# Designing against the strand-and-loop face of a DUF3757 domain

## The site and the starting contacts

The target was a DUF3757 domain-containing protein from Candidatus Fukatsuia; the sequence used may be one domain of it. The site poses a mixed chemical problem. Its β-strands offer a greasy surface, which rewards close-fitting nonpolar side chains, but arginines interrupt that surface, and the surrounding loops add prolines, serines and both signs of charge. A binder has to cover the greasy part without leaving the charged groups badly matched.

Target sequence: MKVSHALFMIVSYMSVTSSWAIDGSCPPSSQITKQCNDKECTYTATYPPEGLGWTSARQRKENLDNSRPELNFKEAIILIDKKVAPFVCVYSSAGYDNKDLRLLVSSPVKSTVNKDSNHWKENKQLNRWSCVDSDPASCVFEYSQ

The binder was a 63-residue minibinder built from three helices. Starting sequence: DVNPNESPEQLYRRTRKAHREFVARLRKGGEEQRTLADIYDAIFDVNQGSPAGLRAVLSLVQQ

Predicted structure:
């Protein structure tokens, strides 16, 4: 048996059984930083996983109470779509009168539920997957770029 | 859906229009649809700064 034939069989077998998708989850609240200019604030994180950027929509500075910086993770959502399937992280924000703060991946990725996780529930009416948990690490998604 | 003759400004305006029409329809619905509209507003805000982000928004709102 030639070495190249054996390597081909190993590669083919690994291609069938392995996933090249990358695992991610919502940033823990301690890793989220707030950045403000004169009028607006955004919330950002640089992982997980390392190399994946996270950002919020712009929040008007006048609506935020800087003395109450706490963010509490509530839910992860995957919107079902053929091409992009966005992943949305939902936090309650004490400084925003406990209104929802949403973090999104800064660059478009196609997200799917992690098959090894039983924390995800499908909502076919809203065409989305939902993972409700206090620990964002429970809400694992897979993505590719 | 890449149009080589479309400028970044033209792509932005087309995407903004499609997005606004889509969320306006959602906001006529119930509370769940209005919450979903808030999510799509956040998606547009985060993604509007790049052509790739704008195309992602178009994919979501034009289906």
């Amino acid at each position: 048996m030639k070495v190249s034939h054996a390597l081909f069989m190993i590669v083919s077998y690994m291609s069938v059984t392995s996933s090249w998708a990358i695992d991610g989850s919502c940033p823990p609240s301690s890793q989220i930083t707030k950045q403000c200019n004169d009028k607006e604030c955004t919330y950002t994180a640089t992982y997980p996983p390392e190399g994946l950027g996270w950002t919020s929509a712009r929040q008007r500075k006048e609506n935020l109470d800087n003395s109450r910086p706490e963010l509490n993770f509530k839910e992860a959502i995957i919107l079902i779509d053929k091409k992009v399937a966005p992943f949305v992280c939902v936090y309650s924000s004490a400084g925003y009168d406990n209104k929802d703060l949403r973090l999104l991946v800064s660059s478009p990725v196609k997200s799917t539920v992690n098959k090894d996780s039983n924390h995800w529930k499908e909502n076919k009416q809203l065409n989305r997957w939902s993972c409700v948990d206090s620990d964002p690490a429970s809400c694992v998604f897979e993505y590719s770029q | 859906d890449v149009n080589p003759n479309e400028s970044p400004e033209q792509l932005y305006r087309r995407t903004r229009k499609a997005h606004r029409e889509f969320v306006a329809r959602l906001r006529k619905g119930g509370e769940e649809q209005r919450t979903l509209a808030d999510i799509y507003d956040a998606i547009f805000d985060v993604n509007q700064g790049s052509p790739a982000g704008l195309r992602a928004v178009l994919s979501l709102v034009q289906q």

On the target, I77, L79, V88, L104 and V105 supplied nonpolar strand surface, with R102 and R128 among them. The loops contributed T55 to R58, D81, K83 to P86, S106 to P108, and L126. In the starting model, the binder's helix 2 crossed much of this face: Y40 lay against L79, I43 against P86 and L104, and V46 against T55, S56 and L104. D45 paired with R58. Helix 3 added A56 against P108 and L60 against D81, V84 and P86.

Every structure here was modelled, and every shift in binding was computed, not measured at the bench. Each step was compared with the parent sequence, meaning the best design up to that point, and a step replaced the parent only if it was predicted to bind better.

## The middle and end of helix 2

The first step was I43M. With the parent sequence as the baseline, this substitution was predicted to lower affinity for the target by a large margin, so I43 stayed. I43 had sat against the target's P86 and L104. With M43 the model no longer settled on a dependable placement, so there were no new contacts to interpret. Methionine is also nonpolar, so the difference in side-chain shape may have mattered more than polarity.

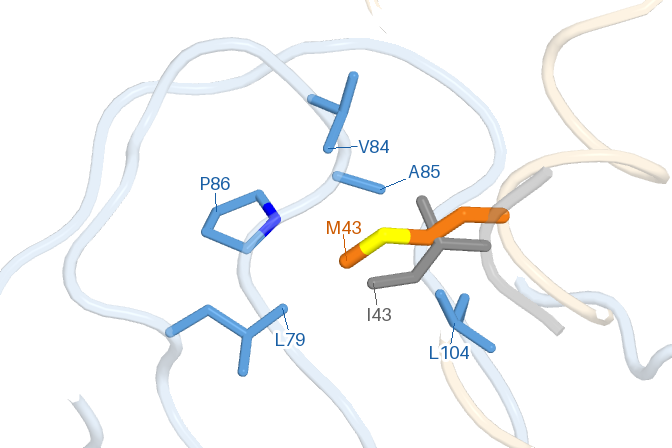
Close-up of I43M near the target's L79, V84, P86 and L104, with the old side chain in gray, the new one in orange and the target's residues in blue. Only one of the repeated predictions is pictured each time, with dashes for its possible hydrogen bonds; only those that persist from model to model count as bonds in the text.

The next step was Q48K, near the end of helix 2. My guess, following the prediction, is that it left binding about unchanged, and the parent was kept. Q48 had made only slight contact with the target's R58. K48 put a second positive charge near that arginine, which would normally be unfavorable. The likely reason it cost so little is that this position was only lightly engaged.

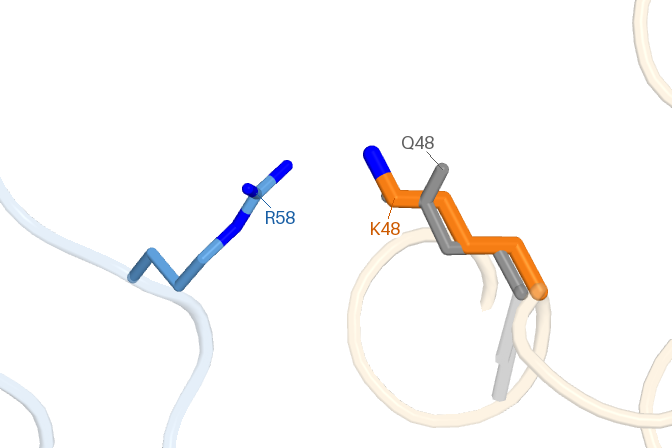
Close-up of Q48K beside the target's R58.

## The rim of helix 2, its acid, and the chain end

Two substitutions were then made together, D38Y on helix 2 and Q63W at the end of the chain. For this double variant, binding to the target probably deteriorated, with a large predicted loss, and neither was carried forward. D38 had lightly touched the target's R102, and Q63 had lightly touched D81. No reliable arrangement emerged for the pair, and the step could not say which one did the harm. One plausible contribution is the loss of D38's negative charge near an arginine.

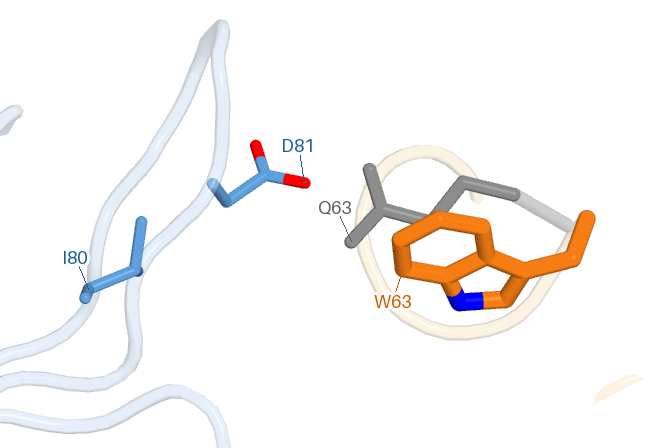
Close-up of Q63W near the target's I80 and D81, with the variant laid onto the earlier design's pose.

D45T came next. Against the target, this variant was predicted to perform far worse than the parent sequence, and D45 was retained. D45 had formed a salt bridge with the target's R58, hydrogen-bonded to that residue's backbone, and rested against A57. Threonine can still hydrogen-bond, but it carries no charge to pair with arginine, which probably explains much of the loss. The model for T45 was too uncertain to show what replaced those contacts.

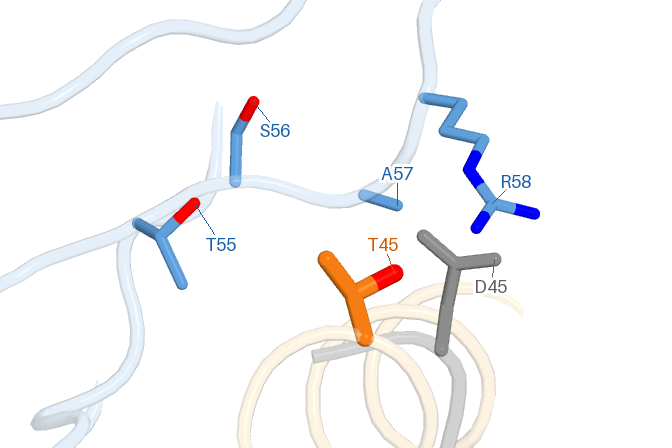
Close-up of D45T near the target's T55, S56, A57 and R58.

L36Q and A42R were tried together, both on helix 2. Applied to the parent sequence, the pair was predicted to disfavor binding strongly, and it was dropped. L36 had brushed the target's L79, while A42 had lightly touched A57 and L104. The variant gave no trustworthy pose. Glutamine is more polar than leucine, and R42 would bring positive charge to a region that already contains R102; either could have hurt, and the step did not separate them.

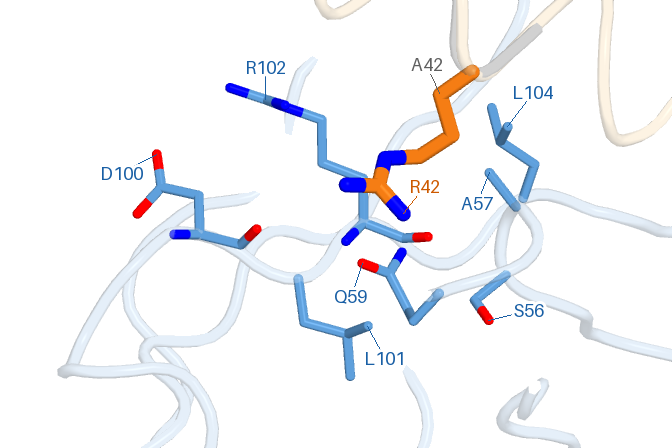
Close-up of A42R near the target's A57, R102 and L104, with the variant laid onto the earlier design's pose.

## The start of helix 3, position 38, and the chain end again

G53Y changed a residue at the start of helix 3. With the parent sequence as the baseline, it was predicted to lower affinity, and G53 stayed in place. The glycine had only grazed the target's P108. Y53 reached much more, lying against S106, S107 and P108, yet the prediction still worsened. The added contacts therefore do not explain the result; the sheer size of tyrosine where there had been no side chain may have carried a cost elsewhere.

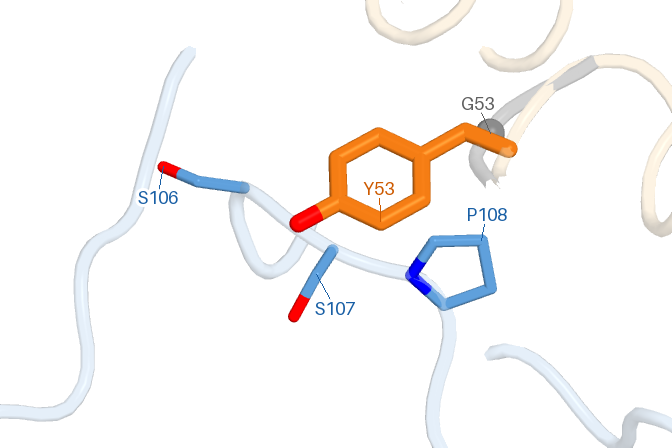
Close-up of G53Y near the target's S106, S107 and P108.

D38S tested position 38 by itself. My guess, again resting on the prediction, is that it weakened binding, and D38 was kept. D38 had made light contact with the target's R102, whereas S38 formed a hydrogen bond to it. That looks like a gain on paper, but serine is neutral, and losing a negative charge beside an arginine may have outweighed the new bond.

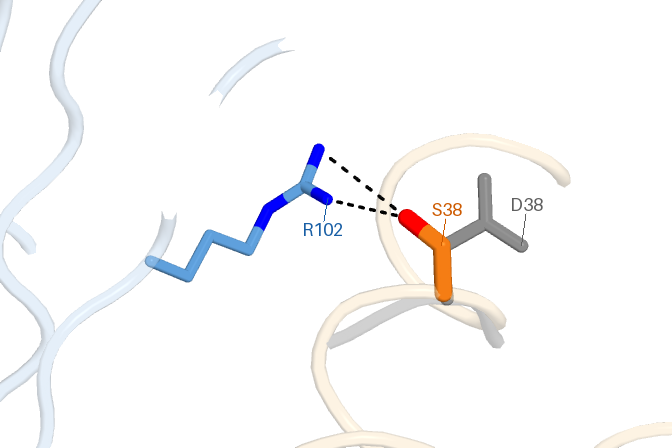
Close-up of D38S beside the target's R102.

Q63L returned to the end of the chain. For this variant, binding to the target probably persisted about unchanged, and the parent sequence went forward without it. Q63 had only a light contact with the target's D81, and L63 held no lasting contact at all. With so little at stake in the original contact, a near-neutral prediction is unsurprising.

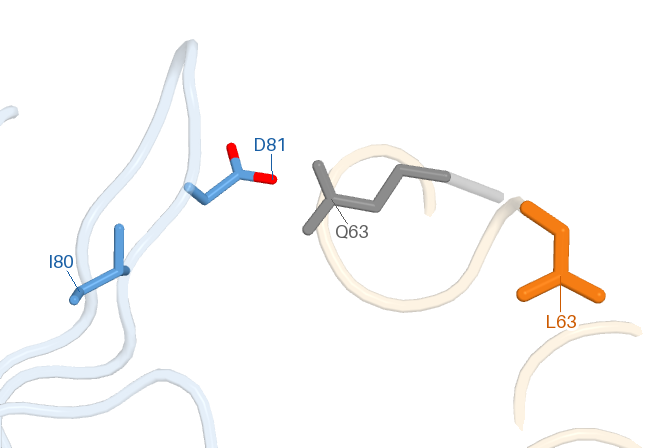
Close-up of Q63L near the target's I80 and D81.

## The greasy strip and the S106 to P108 loop

D38Y appeared again, this time with I43L. Against the target, the double variant was predicted to perform far worse than the parent sequence, and both original residues were kept. D38 had been near the target's R102, and I43 against P86 and L104. The model offered no firm pose for the replacements. Leucine is as greasy as isoleucine but differently shaped, so fit may again have been an issue at 43, though D38Y could equally have contributed.

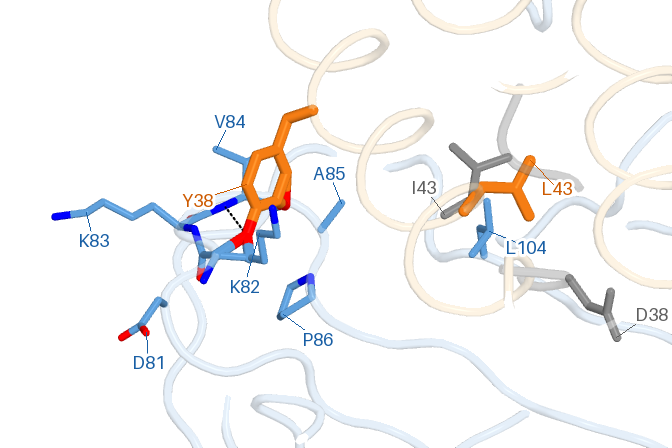
Close-up of I43L and D38Y near the target's K83, V84, P86 and L104.

Y40S and N47D were combined in the following step. Applied to the parent sequence, they were predicted to disfavor binding strongly, and neither was adopted. Y40 had covered the target's L79, while N47 had lightly touched S106 and P108. The new pose could not be relied on. Serine is far smaller than tyrosine and would cover less of a greasy leucine, a reasonable suspect, but the share due to N47D remained unknown.

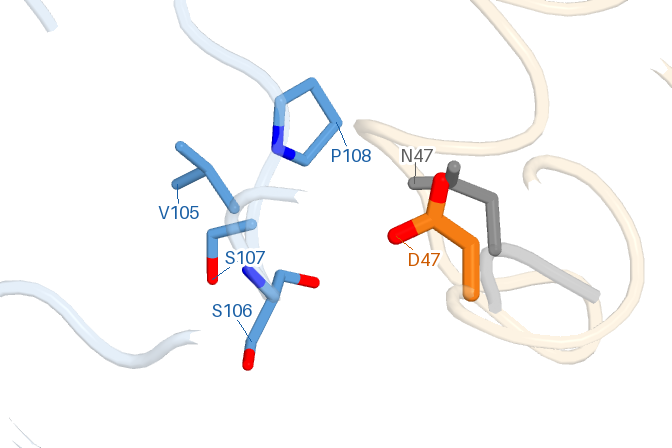
Close-up of N47D near the target's V105, S106, S107 and P108, with the variant laid onto the earlier design's pose.

N47Q and G53I were then paired. With the parent sequence as the baseline, this combination was predicted to lower affinity by a wide margin, and the parent stood. Q47 gained a hydrogen bond to the backbone of the target's V105, but I53 only skimmed S106, and the binder's A56 lost its contact with P108. A bulkier residue at 53 may have disturbed this part of helix 3, although the two substitutions were not tested apart.

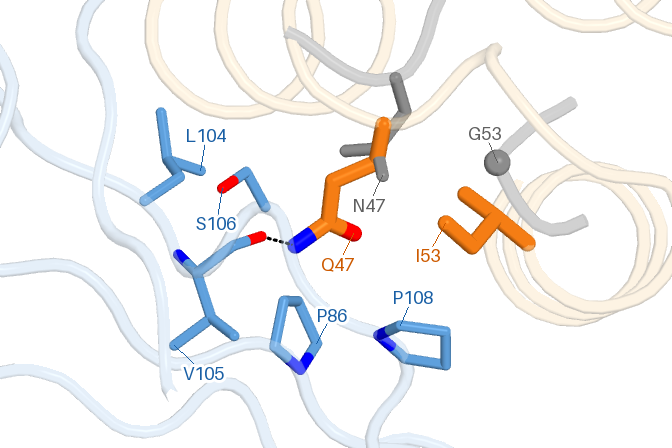
Close-up of N47Q and G53I near the target's P86, V105, S106 and P108.

## The arginine side of helix 2

E21K on helix 1 and A42D on helix 2 were introduced together. My guess, in line with the prediction, is that they strengthened binding, and both were carried into a new parent sequence. Residue 21 had no lasting contact with the target before or after. At 42, alanine had only lightly touched A57 and L104, whereas D42 lay against A57 and formed a salt bridge with R102. That pairing of opposite charges is a likely source of the gain, but the step did not isolate it from E21K.

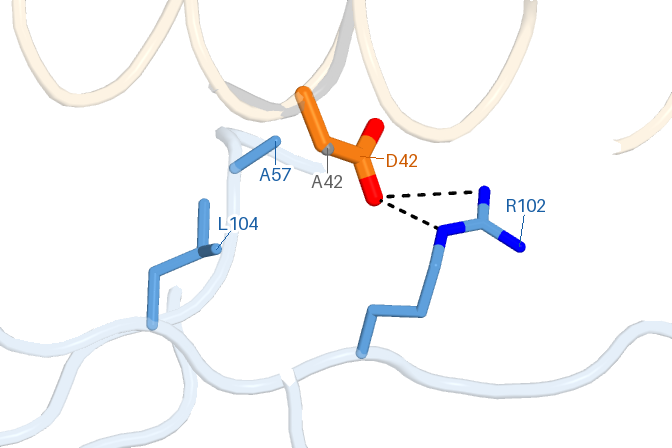
Close-up of A42D near the target's A57, R102 and L104.

Q48H was the next substitution. For this variant, binding to the target probably persisted at about the same level, and Q48 was retained. Both glutamine and histidine made only marginal contact with the target's R58. With the contact hardly altered, there was little reason to expect a shift.

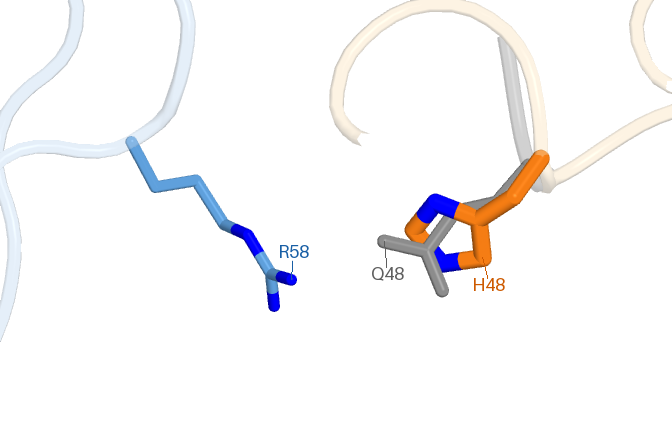
Close-up of Q48H beside the target's R58.

## The V84 to P108 corner

N47W placed a large aromatic residue on helix 2. Against the target, this variant was predicted to perform better than the parent sequence, and W47 was carried forward. N47 had only lightly touched the target's P108. W47 spread over V84, P86 and P108 and hydrogen-bonded to the backbone of V105. The binder's V46 also gained contact with S56, while its S59 lost a hydrogen bond to D81. Broad nonpolar coverage of the valine and prolines probably outweighed that loss.

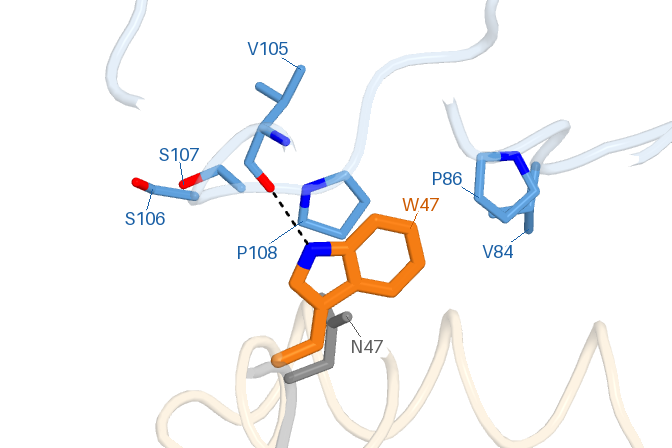
Close-up of N47W near the target's V84, P86, V105 and P108.

W47E tested the same position in the new parent. Applied there, it was predicted to disfavor binding, and the tryptophan stayed. E47 only skimmed the target's V105, S106 and S107, giving up the contacts with V84, P86 and P108. S59 regained its hydrogen bond to D81, but V46 lost S56. A small charged side chain is a poor substitute for an aromatic one over nonpolar surface.

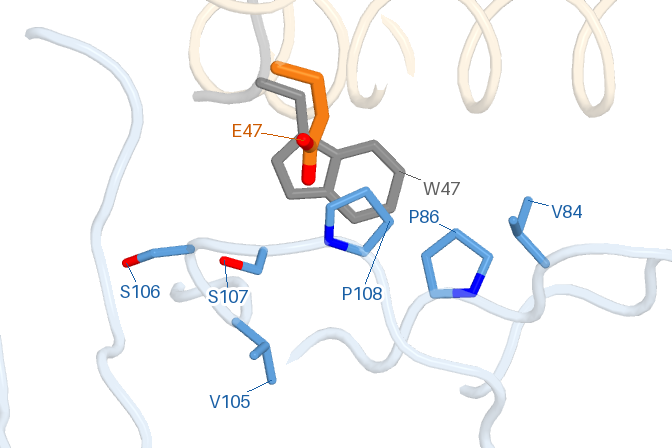
Close-up of W47E near the target's V84, P86, V105 and P108.

## The A57 and R58 loop, and the S107 and P108 side

D45E lengthened the acid on helix 2 while preserving its charge. With the parent sequence as the baseline, it was predicted to keep affinity about level, and D45 remained. E45 reproduced the contacts with the target's A57 and R58, including the salt bridge and the hydrogen bond to R58's backbone. The binder's V46 lost its contact with S56, with little apparent effect. Retaining the negative charge probably accounts for the tolerance.

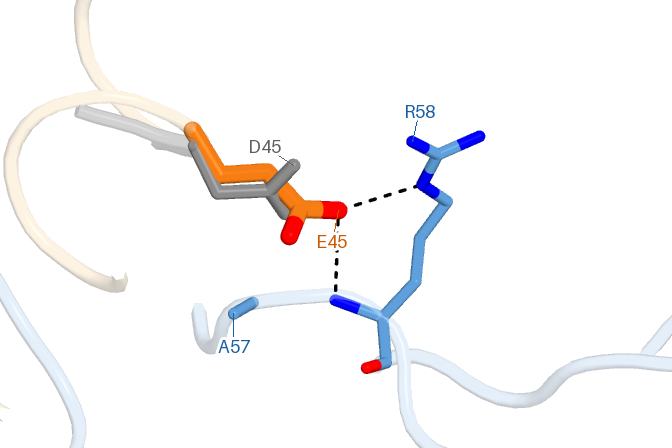
Close-up of D45E near the target's A57 and R58.

The last step combined V46L and G53M. My guess, based on the prediction, is that the pair weakened binding severely, and the parent sequence was left intact. L46 kept the target's T55, S56 and L104 but lost S106. M53 gained S107 and P108, W47 gained S107, and S59 regained its hydrogen bond to D81, while D45 no longer lay against R58. Those modest losses do not clearly explain so large a drop. Added bulk at 53 is one possibility, but V46L was not tested alone.

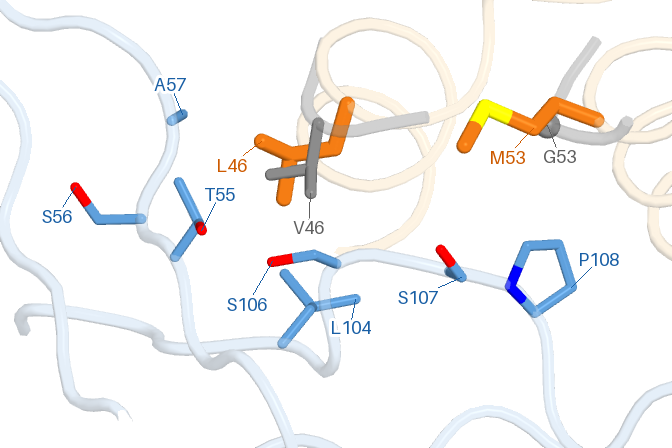
Close-up of V46L and G53M near the target's T55, S56, L104, S107 and P108.

## The final interface

The best design overall was the parent sequence left after that step, carrying E21K, A42D and N47W. It was predicted to bind far better than the starting design, with a confidently modelled interface. Final sequence: DVNPNESPEQLYRRTRKAHRKFVARLRKGGEEQRTLADIYDDIFDVWQGSPAGLRAVLSLVQQ

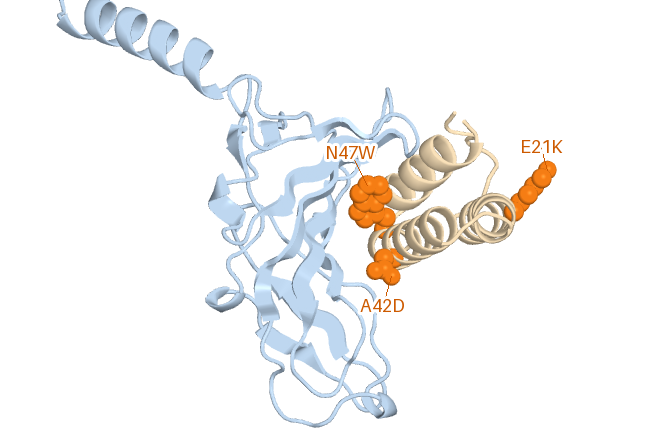
The whole final complex, with the target in pale blue, the binder in pale orange, and the side chains that differ from the start as orange spheres.

## What this target wants from a binder

The predictions favor a helix that brings both greasy surface and well-placed acids. Position 43 favors isoleucine against the target's P86 and L104: methionine was predicted to be much worse, and leucine fared badly too, though only alongside D38Y. Position 47 favors a broad aromatic side chain over V84, P86 and P108. Y40 against L79 and V46 against T55, S56 and L104 look worth keeping, but their replacements were tested only in pairs.

The target's arginines call for negative charge. At 45, aspartate and glutamate both served opposite R58, while neutral threonine did not. An acid at 42 can pair with R102, although its benefit was never separated from E21K. D38, near the same arginine, was also better left acidic than changed to serine.

Position 53 is best kept as glycine: tyrosine was predicted to hurt even with more contacts, and isoleucine and methionine appeared only in pairs that fared badly. Positions 48 and 63 are more forgiving, since lysine or histidine at 48 and leucine at 63 changed little. The broader lesson is that more contacts do not guarantee a better prediction; what matters is whether charge, size and greasiness suit the place where they land.